Mutating an antibody Fv against a DUF2158 protein

The target is a DUF2158 domain-containing protein from Pseudomonadaceae: MHRFVEEKMAKVAPVPCDFILGDTVTVTNGYAVEIQGKKILGFVREIDPEFRPEAFIYLDWDCYWFPVSADKLKLEGRDLTI

The starting Fv, with heavy chain (HC) and light chain (LC) each numbered sequentially: VH: QVQLQESGPGLVKPSETLSLTCTVSGGSVSDDDYLWGWIRQPPGKGLEWIGSIFDGEPTAYNPSLKSRVTISVDTSKNQFSLKMNSMTAADTAVYYCARRDGDIDGRKIPPYVPFFDYWGQGTLVTVSS VL: QSALTQPPSVSGAPGQRVAISCTGSSANIGDGNYVHWYQQLPRTAPKLLIYGNKRRPSGVPDRFSGSQSGTSASLVITGLQPEDEADYFCQSDDYGNFSLVFGTGTKVTVL

All structures and binding outcomes here are predictions, with no experimental measurements behind them.

Trial 1. The LC D31G variant is predicted to bind less tightly than the starting design, our template. This CDR-L1 aspartate forms a salt bridge with target K72. With glycine, the complex has no reliable pose, so we cannot tell whether the lost charge or a looser loop is responsible.

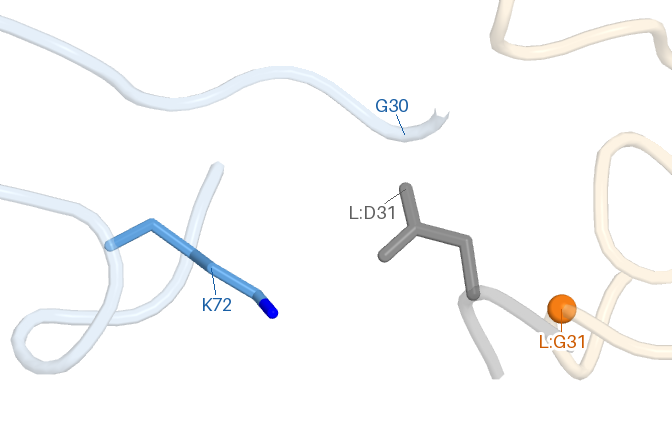
LC D31G near target G30 and K72, with the old side chain in gray, the new in orange and target residues in blue. These views use one predicted model apiece and draw its polar contacts as dashes; the text follows the consensus of the predictions, so the two can differ.

Trial 2. For LC D93P with LC G96T, in CDR-L3, the prediction is no difference. Aspartate 93 only grazes target F66, and proline makes no lasting contact. Threonine 96 rests against target N29 and Y31, where glycine hardly reaches, but the pair brings no net gain. We keep the template.

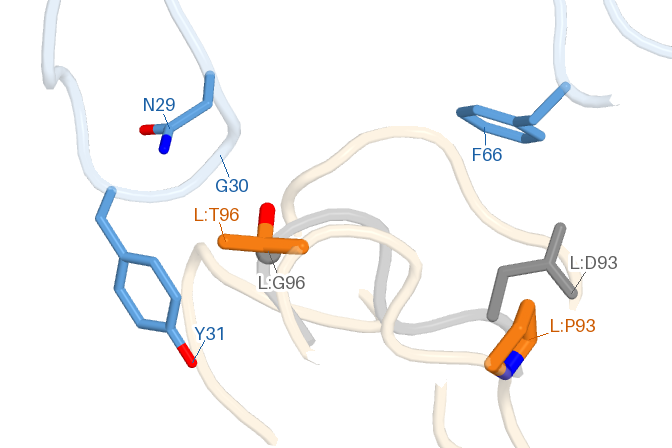
LC D93P and G96T with target N29, G30, Y31 and F66.

Trial 3. Carrying HC Y34S and HC P111I, the modelled complex appears more stable than the template. Position 34, in CDR-H1, has no consistent target contact either way. In CDR-H3, isoleucine lies against target F4 as proline does, and neighboring HC Y112 gains contact with target R52. A branched hydrophobic side chain may suit F4, but we cannot separate the mutations. Both enter the template.

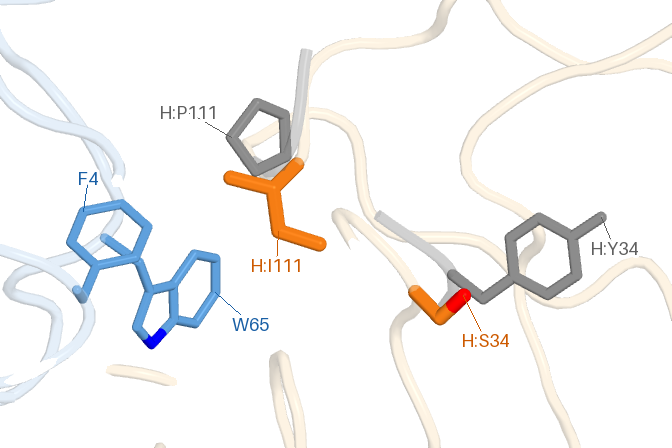
HC Y34S and P111I with target F4 and W65.

Trial 4. For this binder, HC Y112E is predicted to hinder binding. The CDR-H3 tyrosine hydrogen-bonds to the backbone of target F51 and lies against target R52, F66 and P67. Glutamate keeps only F66 and P67. A negative charge is probably unwelcome on this largely nonpolar surface, and we discard it.

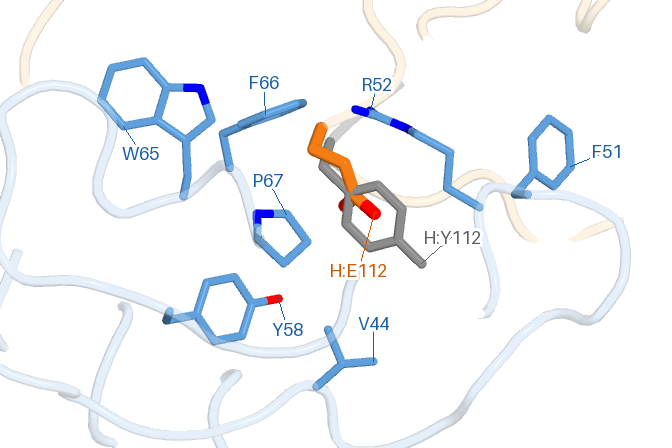
HC Y112E with target F51, R52, W65, F66 and P67.

Trial 5. The variant with HC D101E and HC D103Y is expected to bind more tightly than the template. Neither CDR-H3 position holds a target contact, before or after. Elsewhere, HC D55 and E57 gain salt bridges to target R3, while HC K66 loses its bridge to target D62. The effect seems indirect, and the contacts do not reveal its cause. Both mutations go forward.

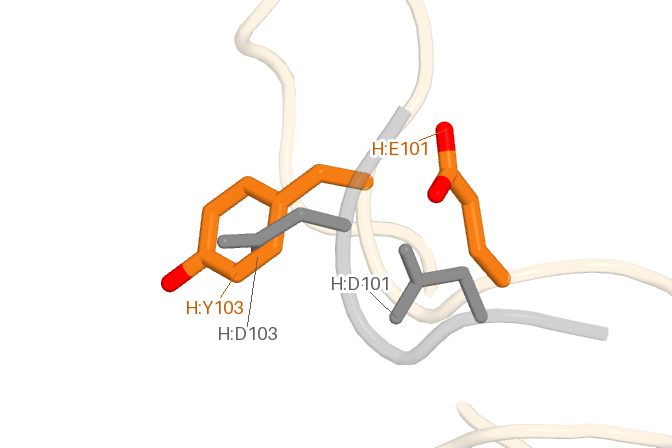
HC D101E and D103Y, with no target residue close enough to draw.

Trial 6. For LC F98Y, the computed verdict is far worse. This CDR-L3 phenylalanine nestles against target W61, C63 and F66. Tyrosine touches target D62 and C63 but loses the aromatic partners, and HC P114 also leaves F66. The added hydroxyl may be too polar or too bulky for the site, so phenylalanine stays.

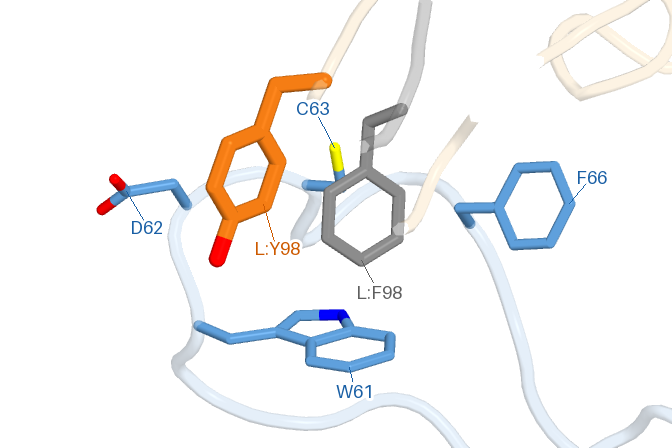
LC F98Y with target W61, D62, C63 and F66.

Trial 7. With HC F54M, the predicted complex looks less stable than the template. In CDR-H2, phenylalanine meets target W65 and F66, whereas methionine meets F4 and W65. Salt bridges from HC D55 to target K8 and from HC E57 to target R3 disappear, and HC D32 approaches the like-charged target E7. The rigid ring may help position this region, and we retain it.

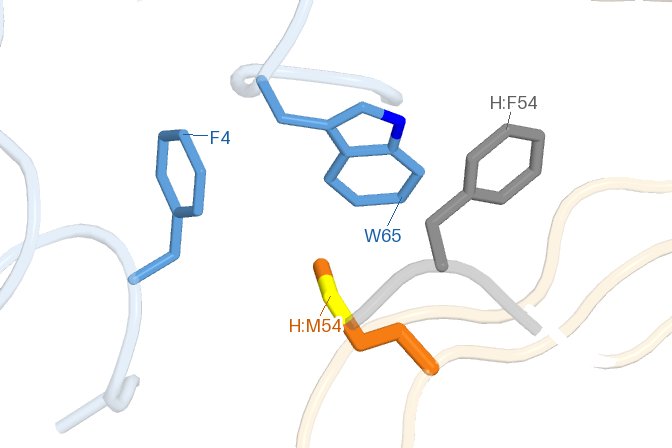
HC F54M with target F4 and W65, the old binder laid onto the new pose.

Trial 8. LC D93F is predicted to help binding. The aspartate has no stable target contact in this template, while phenylalanine reaches target W65 and F66. Meanwhile HC E57 and T59 gain hydrogen bonds to target Y64 and W65, respectively, although HC P58 and P114 lose contacts. Replacing a charge with a ring plausibly suits this aromatic patch. This becomes the template.

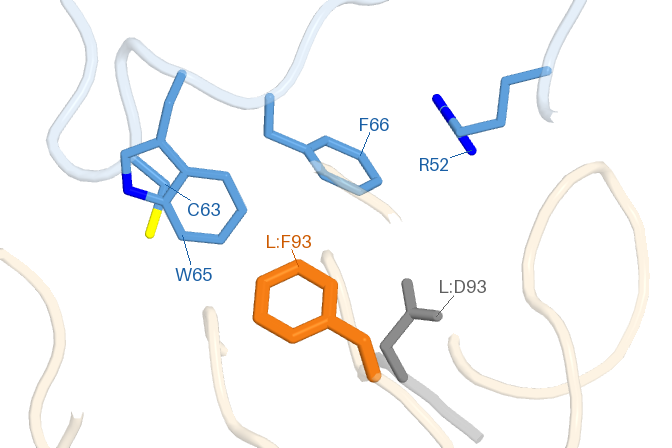
LC D93F with target R52, C63, W65 and F66.

Trial 9. The LC R55K variant is predicted to bind about as tightly as the template. Arginine and lysine both form a salt bridge from CDR-L2 to target E50, so either positive side chain seems to serve. We stay with arginine.

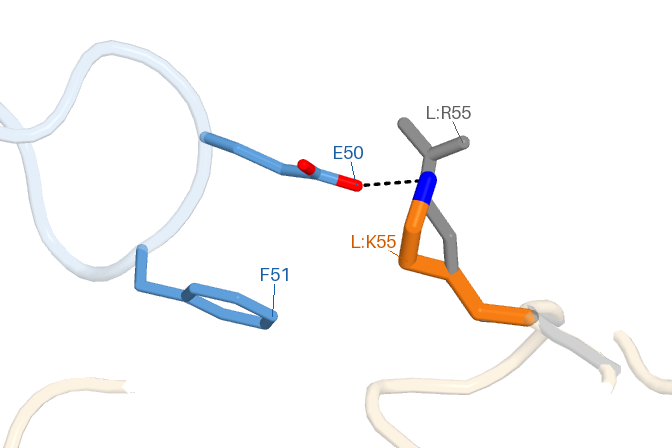
LC R55K with target E50 and F51.

Trial 10. For HC K108V with LC N33E, the prediction is worse. Lysine and valine alike only brush target D48 from CDR-H3. In CDR-L1, glutamate turns faint contacts into a salt bridge with target R52 and packing against target F66, but the backbone of LC G32 loses its hydrogen bond to R52. A new salt bridge does not guarantee a gain. Either mutation could be responsible, and neither is kept.

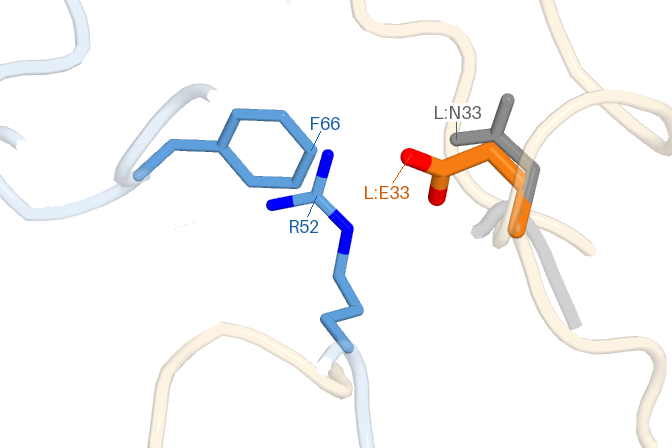
LC N33E with target R52 and F66.

Trial 11. Carrying HC R107V and LC F93E, the modelled complex appears far less stable than the template. The CDR-H3 arginine forms a salt bridge with target E50, whereas valine merely skims target F51. Glutamate 93 gives up the ring's contacts with target W65 and F66, and HC F54 also loses W65. Undoing the aromatic packing from trial 8 is a likely cost, though this pair alone cannot assign blame. We drop both.

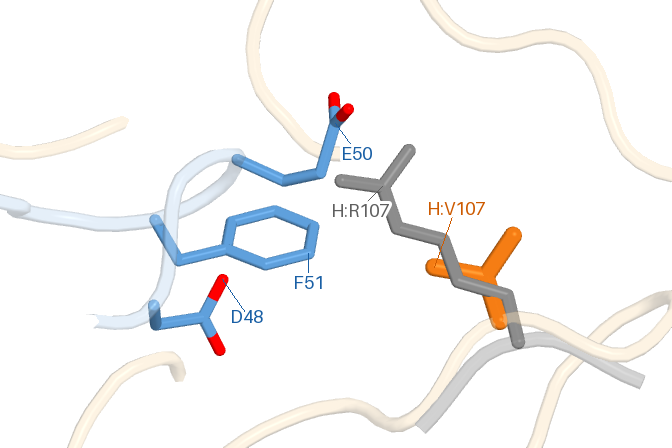
HC R107V with target D48, E50 and F51.

Trial 12. Together, HC Y112A and LC R55Y are predicted to be binding-neutral. Alanine retains only target F66 from the tyrosine's broad footprint. Tyrosine 55 replaces the salt bridge to target E50 with a hydrogen bond and lies against E50 and target F51. That may compensate, or position 112 may tolerate a small nonpolar residue better than the charge in trial 4. The template stands.

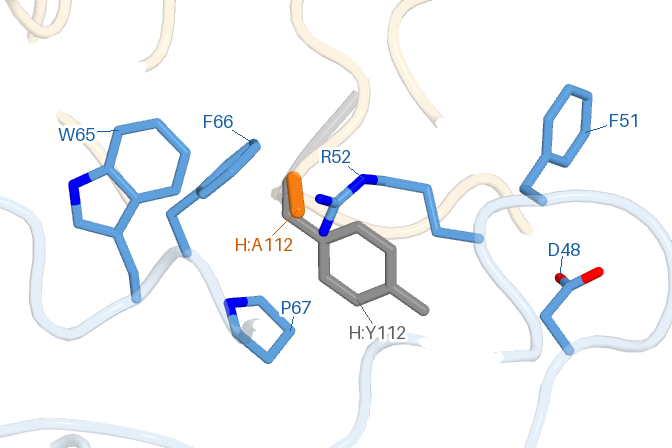
HC Y112A with target F51, R52, W65, F66 and P67.

Trial 13. The variant with LC Y95Q and LC F98M is expected to bind about as tightly as the template. In CDR-L3, glutamine 95 keeps target F66 but loses target N29 and G30. Methionine 98 contacts target W61, C63 and F66, suggesting that a flexible nonpolar residue fits where tyrosine does not. The LC D31 bridge to target K72 also disappears, so losing it may not explain trial 1. Neither mutation goes forward.

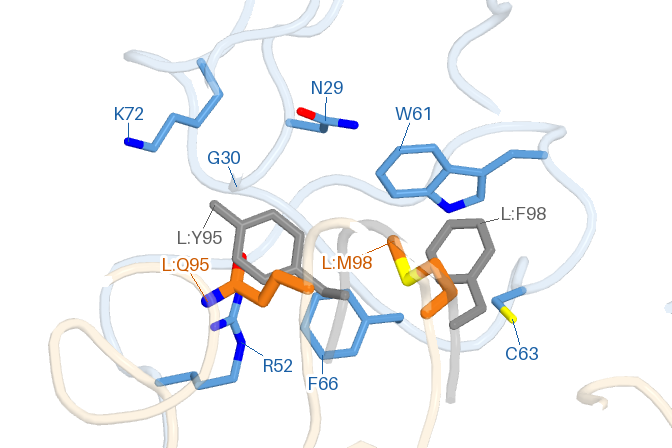
LC Y95Q and F98M with target N29, G30, W61, C63 and F66.

Trial 14. For HC R107V with LC Y95D, the computed verdict is no difference, and we keep the template. Valine again loses target E50. Aspartate 95 retains only target F66, while LC S26 gains a hydrogen bond to the backbone of target G30. Since R107V is tolerated here, LC F93E becomes the likelier cause of the large loss in trial 11.

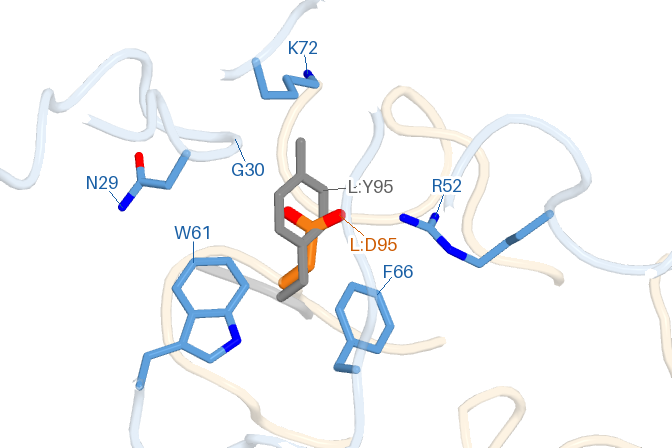
LC Y95D with target N29, G30 and F66.

Trial 15. With LC Y95H, the predicted complex looks as stable as the template. Histidine keeps target G30 and F66 but loses N29, and the LC D31 bridge to target K72 again lapses. Position 95 appears permissive, perhaps because every side chain tried still reaches F66. Tyrosine stays.

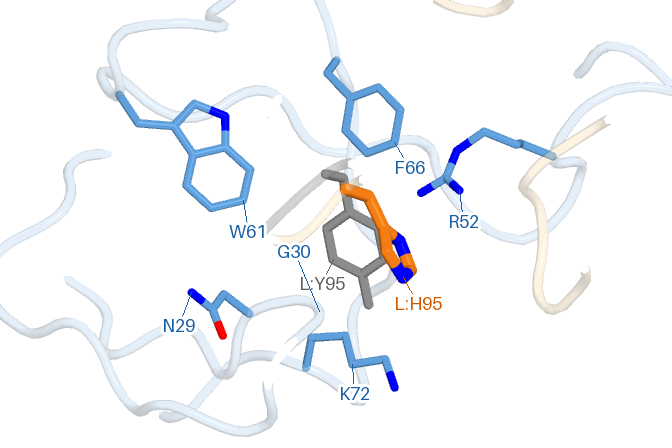
LC Y95H with target N29, G30 and F66.

Trial 16. HC E57D is predicted to leave binding about the same. The shorter CDR-H2 side chain keeps its hydrogen bond to target Y64 but loses the salt bridge to target R3 and the hydrogen bond to the backbone of target M1. These N-terminal contacts seem to add little, and the template is unchanged.

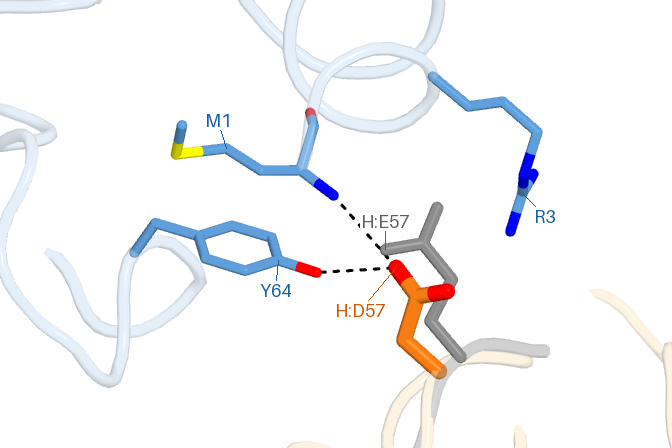
HC E57D with target M1, R3 and Y64.

Trial 17. The LC G30D variant is predicted to bind about as tightly as the template. Neither residue holds a target contact at this CDR-L1 position. HC K66 gains a salt bridge to target D62, and the LC D31 backbone a hydrogen bond to target R52, without net benefit. We leave it out.

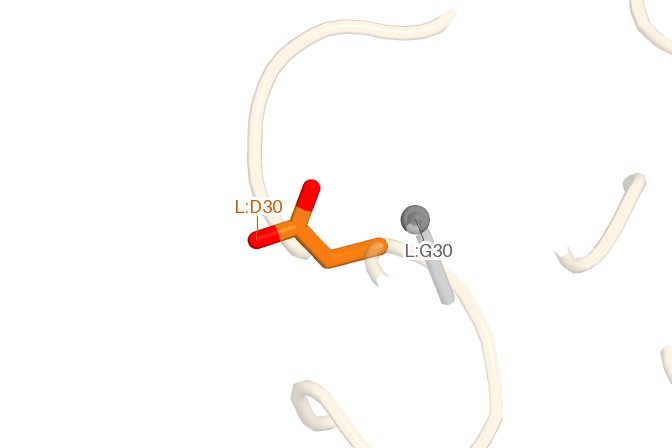
LC G30D, with no target residue close enough to draw.

The best design is the template from trial 8, carrying HC Y34S, D101E, D103Y and P111I with LC D93F. It has a confidently modelled interface and is predicted to bind far better than the start.

Its sequence is: VH: QVQLQESGPGLVKPSETLSLTCTVSGGSVSDDDSLWGWIRQPPGKGLEWIGSIFDGEPTAYNPSLKSRVTISVDTSKNQFSLKMNSMTAADTAVYYCARREGYIDGRKIPIYVPFFDYWGQGTLVTVSS VL: QSALTQPPSVSGAPGQRVAISCTGSSANIGDGNYVHWYQQLPRTAPKLLIYGNKRRPSGVPDRFSGSQSGTSASLVITGLQPEDEADYFCQSFDYGNFSLVFGTGTKVTVL

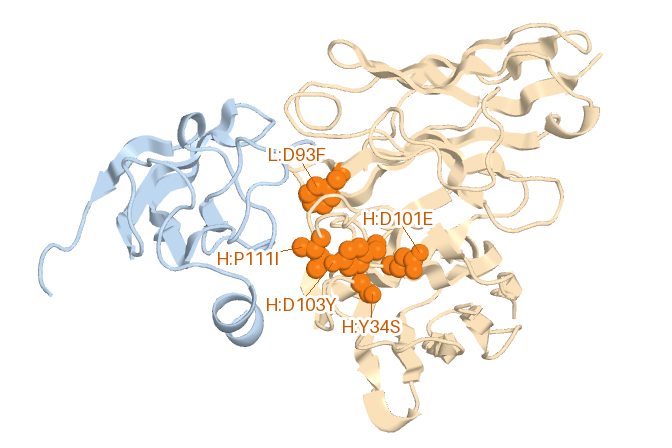
The final complex, with the target in pale blue, the binder in pale orange and side chains that differ from the start as orange spheres.

So what does this target want? The predictions chiefly favor nonpolar cover for its aromatic residues W61, W65 and F66: phenylalanine at LC 93 and HC 54, and phenylalanine or possibly methionine at LC 98. They favor keeping HC 112 uncharged, with tyrosine giving the broader contact. HC I111 covers target F4, while HC P110, HC V113, LC Y34 and LC Y51 surround target F51, though their individual contributions are untested.

Around this core, acidic HC residues face target R3 and K8, and basic residues face target E50, but several of these salt bridges can be lost with little predicted cost. LC 55 and LC 95 appear tolerant, and CDR-H3 positions 101 and 103 seem to matter as a pair without touching the target.

The predictions argue against acidic residues at LC 93 or HC 112, tyrosine at LC 98, methionine at HC 54, glycine at LC 31, and the pairing of HC K108V with LC N33E. They favor a good fit on the aromatic surface over extra salt bridges.